Designing a Minibinder Against RecX

A tryptophan stands out on one helix of our target, the bacterial regulatory protein RecX, and beside it runs a helix rich in arginine and histidine. An 80-residue minibinder lays its first helix across both.

The target sequence: MRRTNELPEVQPMTPAGMGHEMMLQGGSQRRNADDHQQFAEYVRAHAADLPFLSQEEERQLIRAGVARFTIDFDEARWLAVGILHDNQVALERHLDRRLEGVLHRYSKTGRRRKISRKEFNDAVAIYRNWARNGISEQDVKIKTKRMIEENDWRVGRSRWIQSKRWYNKIPD

The starting binder: SNLSPIKREGLLAELSEALIAFAEMFMADGGTDLRDLYLAFSRYAKENYGDATDDMIKEVFRDVMRQNGTPEAELDRVLN

The predicted pose of the binder on its target:
Amino acid sequence: MRRTNELPEVQPMTPAGMGHEMMLQGGSQRRNADDHQQFAEYVRAHAADLPFLSQEEERQLIRAGVARFTIDFDEARWLAVGILHDNQVALERHLDRRLEGVLHRYSKTGRRRKISRKEFNDAVAIYRNWARNGISEQDVKIKTKRMIEENDWRVGRSRWIQSKRWYNKIPD
Amino acid sequence: SNLSPIKREGLLAELSEALIAFAEMFMADGGTDLRDLYLAFSRYAKENYGDATDDMIKEVFRDVMRQNGTPEAELDRVLN
């Protein structure tokens, strides 16, 4: 028997048994095109009707492409992104980059180069609109605060109380 | 490596999102020139997306900027 670098044969995974059905078995009746088509159907079945997909969910789809369907990592990544884009599924990874840009602009144009409470709330609302409410307001606030802290941007005081209480009460 | 049509479409979608975010950062830092934005984004894209070709980057730039109101004549000037 020759030394082989052949990948394990693949069986279609059932939706309920992803971990249980990791053992790869398959016929040789199908080719790379069949693997890509099966993966595309997997992505559509799991994510195409969602308004928003988290980074962890995206990673899980890509891992399935590699492990279950024997697809190269770059192929699985770009196939998944293409399918999700065509179905107007907003990806957290993409929206987070957009949010960073918006906050950067606020940090440069805000009063005294500070992000105001109104600008913060506007950024949260904009993000939720992009995600078509597929992520909670609280989770977007946490994300926004974390992003501000990671970029060392400053926040303004509440106009009425002159304090940062509104910001500090958001969980880390 | 050689890109399949489906892989190419996914990378174009990714580059489009990257450009949207990159342009916001560029303008926030005082950038105003469309040609400078293109050159900076092209450098960024080549550094972060190894399969991105010059033609793909130009295609993405034209499409995104057109949808944001940039006249086609100006895009032709910048990209040629």
């Amino acid at each position: 028997m020759r030394r082989t670098n052949e990948l394990p044969e693949v069986q279609p995974m059932t939706p309920a048994g992803m971990g249980h059905e990791m053992m790869l078995q398959g016929g040789s009746q199908r080719r790379n095109a069949d693997d890509h088509q099966q993966f595309a159907e997997y992505v559509r079945a799991h994510a195409a009707d969602l308004p928003f997909l988290s980074q962890e969910e995206e990673r899980q789809l890509i891992r399935a492409g590699v492990a279950r369907f024997t697809i190269d990592f770059d192929e699985a990544r770009w196939l998944a992104v293409g399918i999700l884009h065509d179905n107007q599924v907003a990806l957290e990874r993409h929206l987070d980059r957009r949010l960073e840009g918006v906050l950067h602009r606020y940090s440069k144009t805000g009063r005294r180069r500070k992000i105001s409470r109104k600008e913060f709330n506007d950024a949260v609302a904009i993000y939720r609109n992009w995600a078509r409410n597929g992520i909670s307001e609280q989770d977007v606030k946490i994300k926004t605060k974390r992003m501000i802290e990671e970029n060392d941007w400053r926040v303004g005081r509440s106009r009425w109380i002159q304090s940062k209480r509104w910001y500090n009460k958001i969980p880390d | 490596s050689n890109l399949s049509p489906i892989k190419r479409e996914g990378l174009l979608a990714e580059l489009s999102e990257a450009l949207i975010a990159f342009a916001e950062m560029f303008m926030a830092d005082g950038g105003t020139d469309l040609r400078d934005l293109y050159l900076a984004f092209s450098r960024y894209a080549k550094e972060n997306y190894g399969d991105a070709t010059d033609d793909m980057i130009k295609e993405v730039f034209r499409d995104v900027m057109r949808q944001n109101g940039t006249p086609e004549a100006e895009l032709d000037r910048v990209l040629n």

All structures here are computed, and effects on binding are judged by a model's rating of the interface, with nothing measured. Each step mutates the working design, the best binder so far.

Step 1. With Gly10Met + Glu14Leu, predicted affinity falls sharply. The binder's Gly10 grazed the target's Trp78, Val81 and Gly82, while its Glu14 lay against Trp78, hydrogen-bonded to His94 and formed salt bridges with Arg93 and Arg97. The variant cannot be placed reliably, and either crowding or lost charge pairing could be responsible.

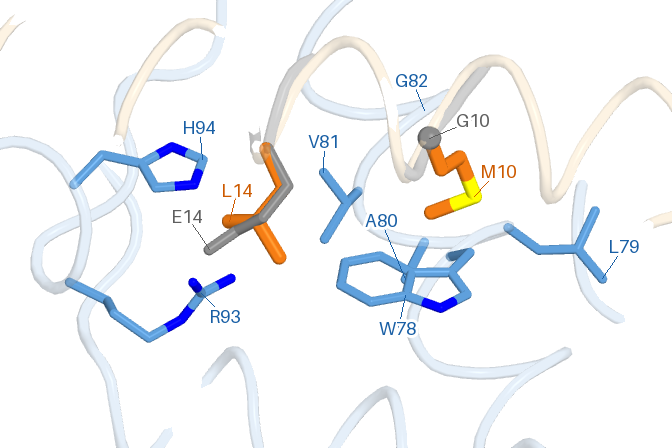
Gly10Met + Glu14Leu overlaid on the earlier pose near the target's Trp78, Val81 and Arg93, with old side chains gray, new ones orange and target residues blue. Dashes in these pictures mark polar contacts in a single prediction; the discussion ignores those that don't recur across predictions.

Step 2. Ala28Leu is far inferior by the score. Alanine sat against the target's His104 and Arg105. Leucine also reaches Gly101, but the binder shifts, losing its Glu14 salt bridge to Arg97 and its Asp29 hydrogen bond to His104. The extra bulk seems to displace the helix.

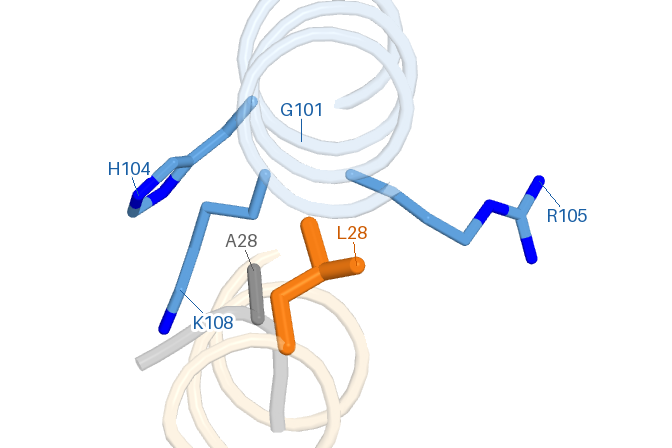
Ala28Leu beside the target's Gly101, His104 and Arg105.

Step 3. Glu17Asp is expected to reduce affinity greatly. Glutamate rested on the target's His94 and paired with Arg98; with aspartate, no dependable pose emerges. The charge is unchanged, so the shorter reach is probably the trouble.

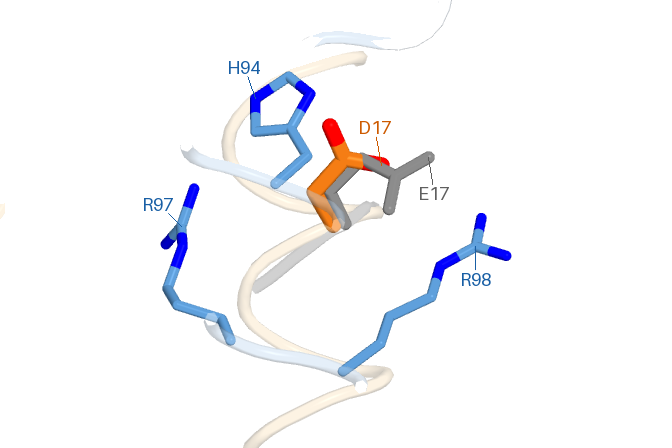
Glu17Asp on the earlier pose, near the target's His94, Arg97 and Arg98.

Step 4. Glu14Lys is predicted to diminish binding severely, and the binder's placement becomes uncertain. A positive charge replaces the partner of the target's Arg93 and Arg97, presumably turning attraction into repulsion.

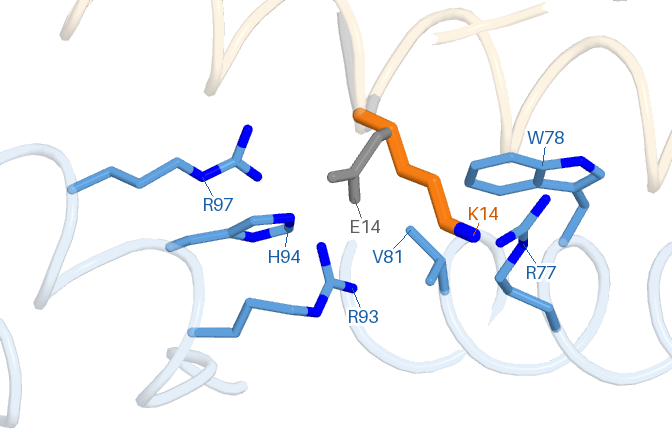
Glu14Lys on the earlier pose, among the target's Trp78, Arg93 and Arg97.

Step 5. With Glu9Asn, predicted affinity rises. Glutamate held a negative charge near the target's Asp86, whereas neutral asparagine hydrogen-bonds to it, apparently relieving a repulsion. The pose adjusts, and the binder's Lys7 gains a salt bridge to the target's Glu75. We carry Glu9Asn forward.

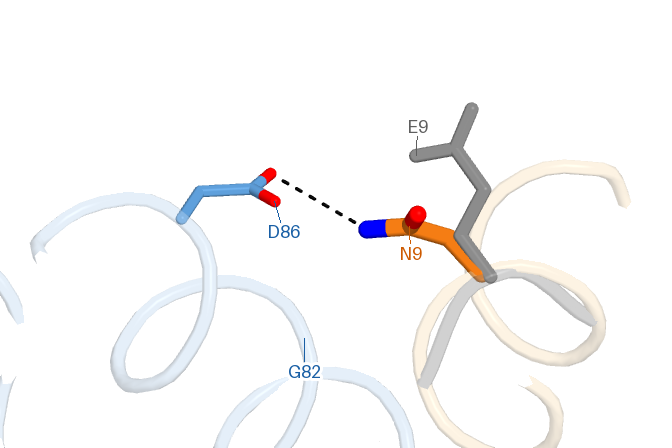
Glu9Asn beside the target's Gly82 and Asp86.

Step 6. Gly10Leu + Ile20Glu is far inferior by the score, and yields no trustworthy pose. Leucine adds bulk where glycine skimmed the target's Trp78 helix, and glutamate replaces an isoleucine that leaned on the target's Arg98. This step alone cannot separate their effects.

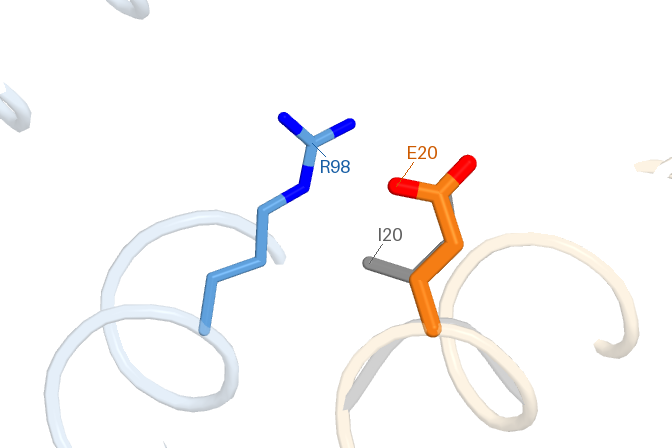
Ile20Glu on the earlier pose, with the target's Arg98.

Step 7. Glu17Pro + Asn48Ile is expected to reduce affinity steeply. Proline still touches the target's His94, but loses the Arg98 salt bridge and may strain the helix. Elsewhere, some packing is gained, while the binder's Lys7 loses its bridge to Glu75. Binder position 48 has no consistent target contact either way, making proline the likelier cause.

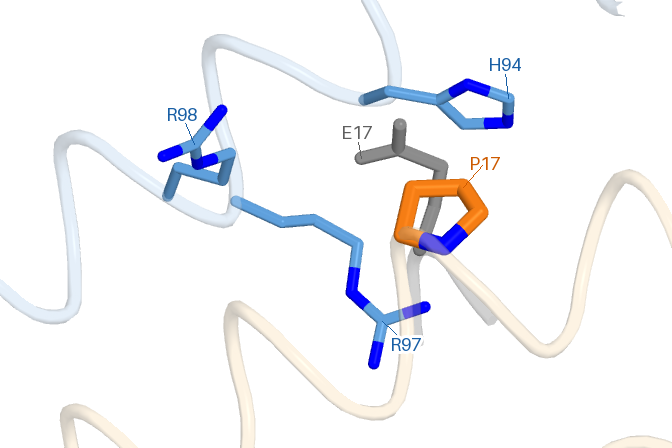
Glu17Pro beside the target's His94, Arg97 and Arg98.

Step 8. With Ile20Glu alone, predicted affinity falls. We might expect a salt bridge to the target's Arg98, but the pose shifts and glutamate hardly meets it. Isoleucine probably suits the hydrocarbon stretch of that arginine better. The loss is milder than in step 6, suggesting that Gly10Leu added harm there.

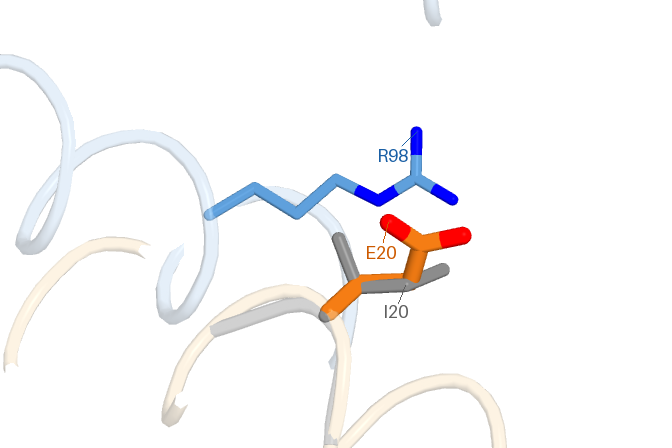
Ile20Glu next to the target's Arg98.

Step 9. Glu14Gln is predicted to diminish binding greatly, leaving the complex poorly defined. Glutamine retains glutamate's size and can hydrogen-bond, so the likely missing ingredient is negative charge for the target's Arg93 and Arg97.

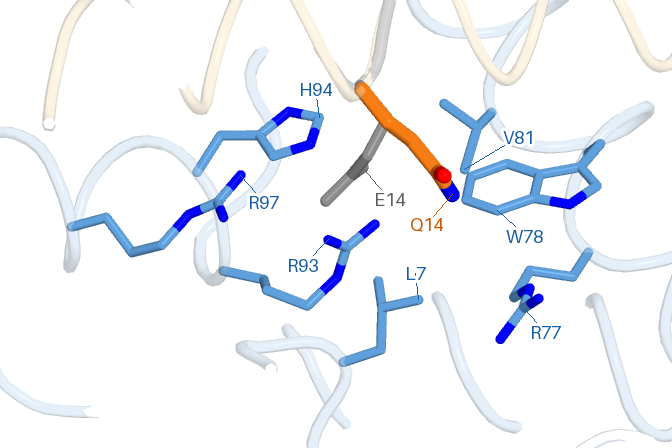
Glu14Gln on the earlier pose, near the target's Arg93, His94 and Arg97.

Step 10. Glu14Asp is far inferior by the score, again without a reliable pose. Here the charge stays but the side chain shortens. Together with step 9, this suggests that the target's arginine pair needs both charge and reach.

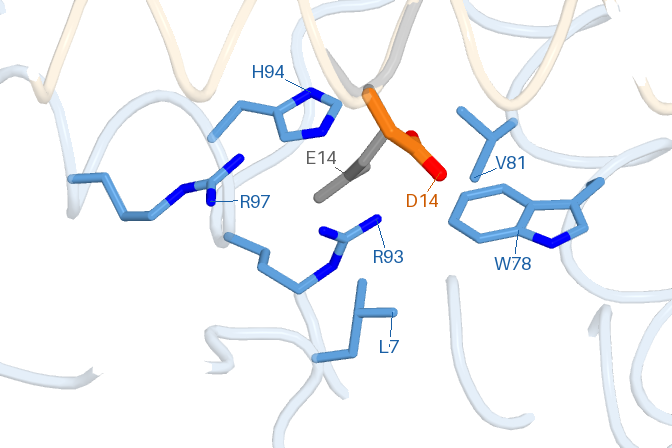
Glu14Asp on the earlier pose, near the target's Trp78, Arg93 and Arg97.

Step 11. With Glu17Thr, predicted affinity falls a long way. Threonine keeps contact with the target's His94 but cannot form the Arg98 salt bridge, and its branched side chain is less suited to a helix. Elsewhere the binder picks up the target's Gly82 and Lys108 and lets go of Val102.

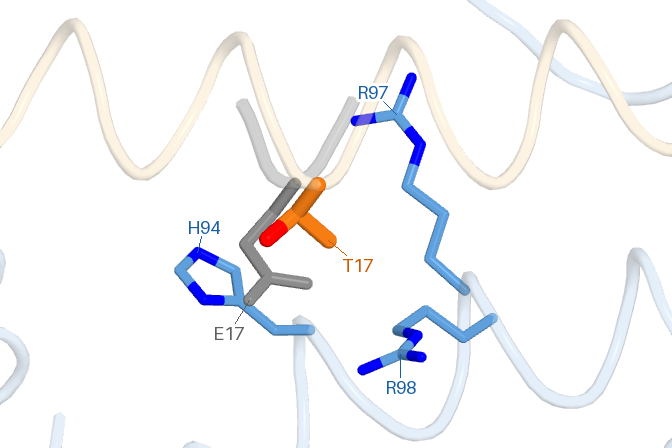
Glu17Thr beside the target's His94 and Arg98.

Step 12. Glu14Gln + Ile20Gln is expected to reduce affinity drastically, and the binder finds no convincing position. Glu14Gln, which removes the charge facing the target's Arg93 and Arg97, did as much alone, so we learn little about glutamine beside Arg98.

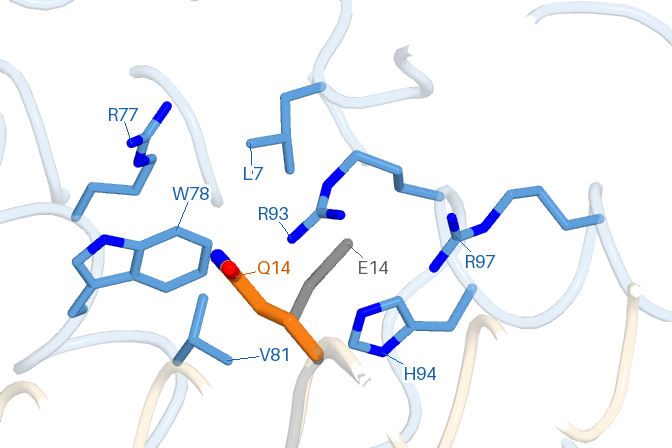
Glu14Gln overlaid on the earlier pose, with the target's Trp78, Arg93 and Arg97.

Step 13. Ile6Phe + Met25Asn is predicted to boost binding. The larger phenylalanine keeps isoleucine's contact with the target's Leu79 and extends to His36. Asparagine trades methionine's packing against the target's Gly101 and His104 for a hydrogen bond to His104. Either mutation could supply the gain, which comes although the binder's Lys7 loses its Glu75 salt bridge. Both join the working design.

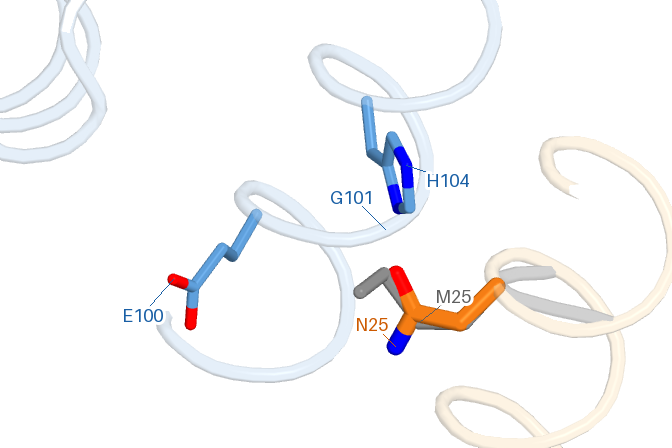
Met25Asn near the target's Glu100, Gly101 and His104, with the old binder laid onto the new pose.

Step 14. Glu17Lys is far inferior by the score. Its contacts cannot be modelled with confidence, but lysine would plausibly repel the target's Arg98, which glutamate attracted. Every replacement tried here gives up either charge or reach.

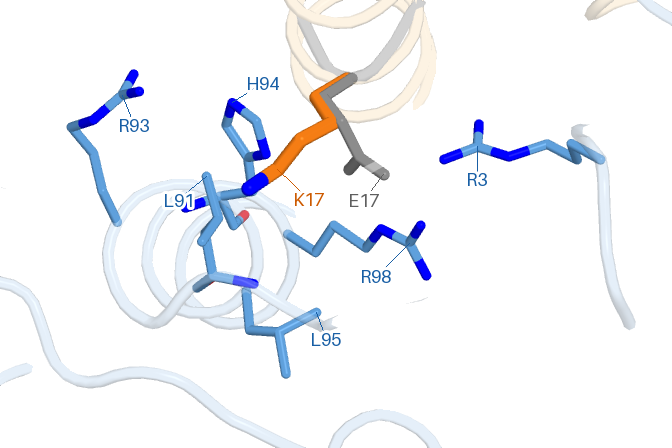
Glu17Lys on the earlier pose, near the target's His94 and Arg98.

Step 15. With Ala21Asp, predicted affinity falls heavily, and the pose is left in doubt. Alanine nestled against the target's Arg97. An acid sounds attractive there, but this spot may be too tight for a larger, charged group that prefers water.

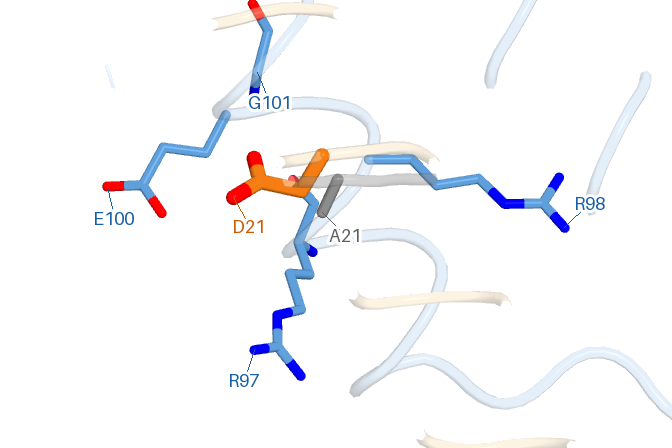
Ala21Asp among the target's Arg97, Arg98, Glu100 and Gly101.

Step 16. Leu11Lys is predicted to diminish binding sharply, with no secure placement. Leucine offered the target's Trp78 a hydrophobic surface, which a flexible, charged lysine probably replaces poorly.

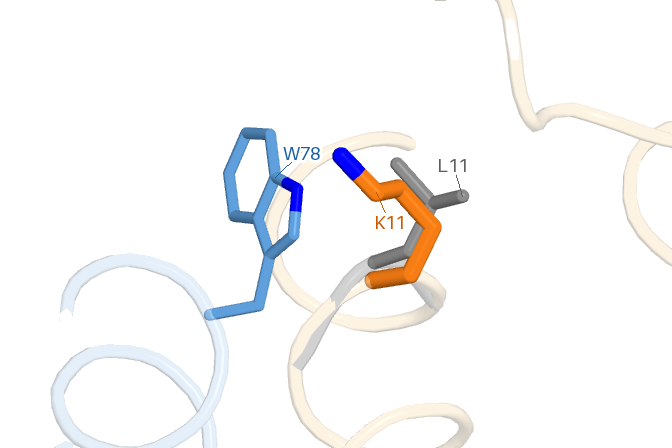
Leu11Lys on the earlier pose, beside the target's Trp78.

Step 17. Ile20Leu + Met27Lys is expected to enhance affinity. Leucine preserves nonpolar contact with the target's Arg98, which the binder's Ala21 now touches too. Lysine lies along the target's Arg105, which methionine only brushed; given their like charges, it presumably uses its hydrocarbon stem. We cannot divide the credit, and both mutations are kept.

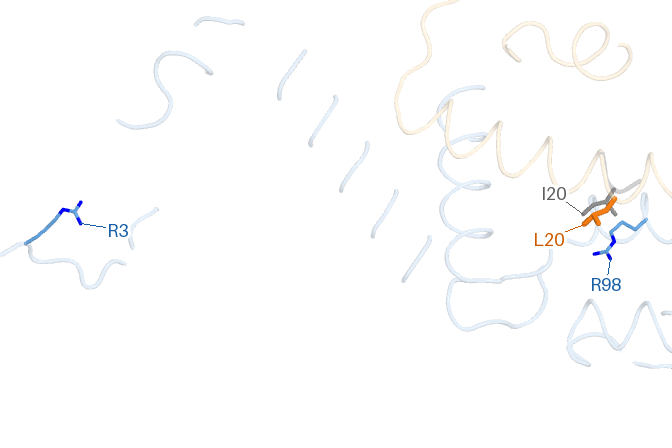
Ile20Leu with the target's Arg3 and Arg98.

Step 18. Leu11Tyr + Asn25Lys is inferior by the score. Tyrosine settles against the target's Trp78, which leucine by now only grazes, but lysine gives up the hydrogen bond to His104. The binder also loses packing with the target's Leu79, Arg98 and Arg105, while gaining contact with Ala33 and a salt bridge to Lys108. The losses apparently weigh more, though neither mutation is tested alone.

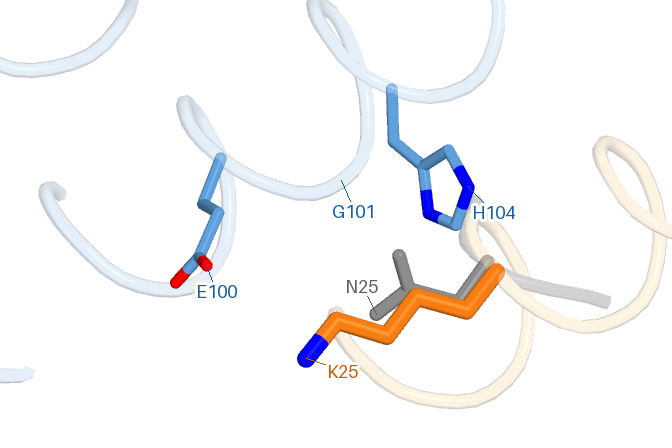
Asn25Lys near the target's Glu100, Gly101 and His104.

The best design is therefore the one from step 17, carrying Ile6Phe + Glu9Asn + Ile20Leu + Met25Asn + Met27Lys. It is far superior to the start by the score, and its interface is predicted with confidence.

Its sequence: SNLSPFKRNGLLAELSEALLAFAENFKADGGTDLRDLYLAFSRYAKENYGDATDDMIKEVFRDVMRQNGTPEAELDRVLN

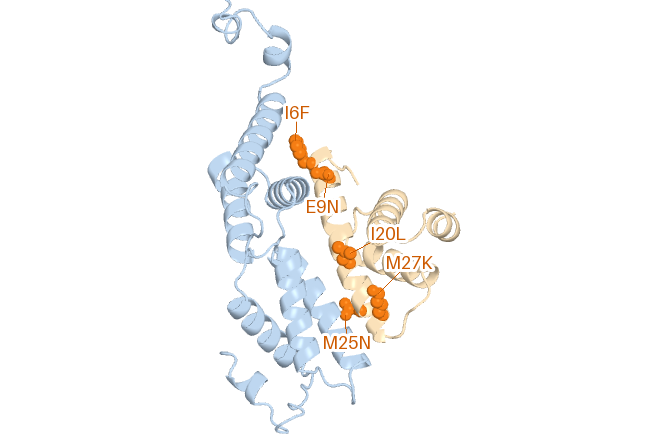
The whole final complex, with the target pale blue, the binder pale orange and the mutated side chains as orange spheres.

So what does RecX want from a binder? The predictions favor a helix with glutamate at position 14, facing the target's Arg93 and Arg97, and another at 17, against His94. The latter pairs with the target's Arg98 in earlier models, although that bridge is not seen in the final one. The binder's Glu24 also bridges to the target's Arg105, but was never varied.

Around this center, the predictions favor a nonpolar side chain at binder position 20, small residues at 10, 21 and 28, leucine at 11, and a neutral hydrogen-bonding partner at 9 for the target's Asp86. The binder's Phe6 with Asn25, and Leu20 with Lys27, are supported as pairs. The predictions argue against shortening, neutralizing or reversing the central glutamates, putting lysine at 11, and adding acids at 20 or 21 simply because arginines are near.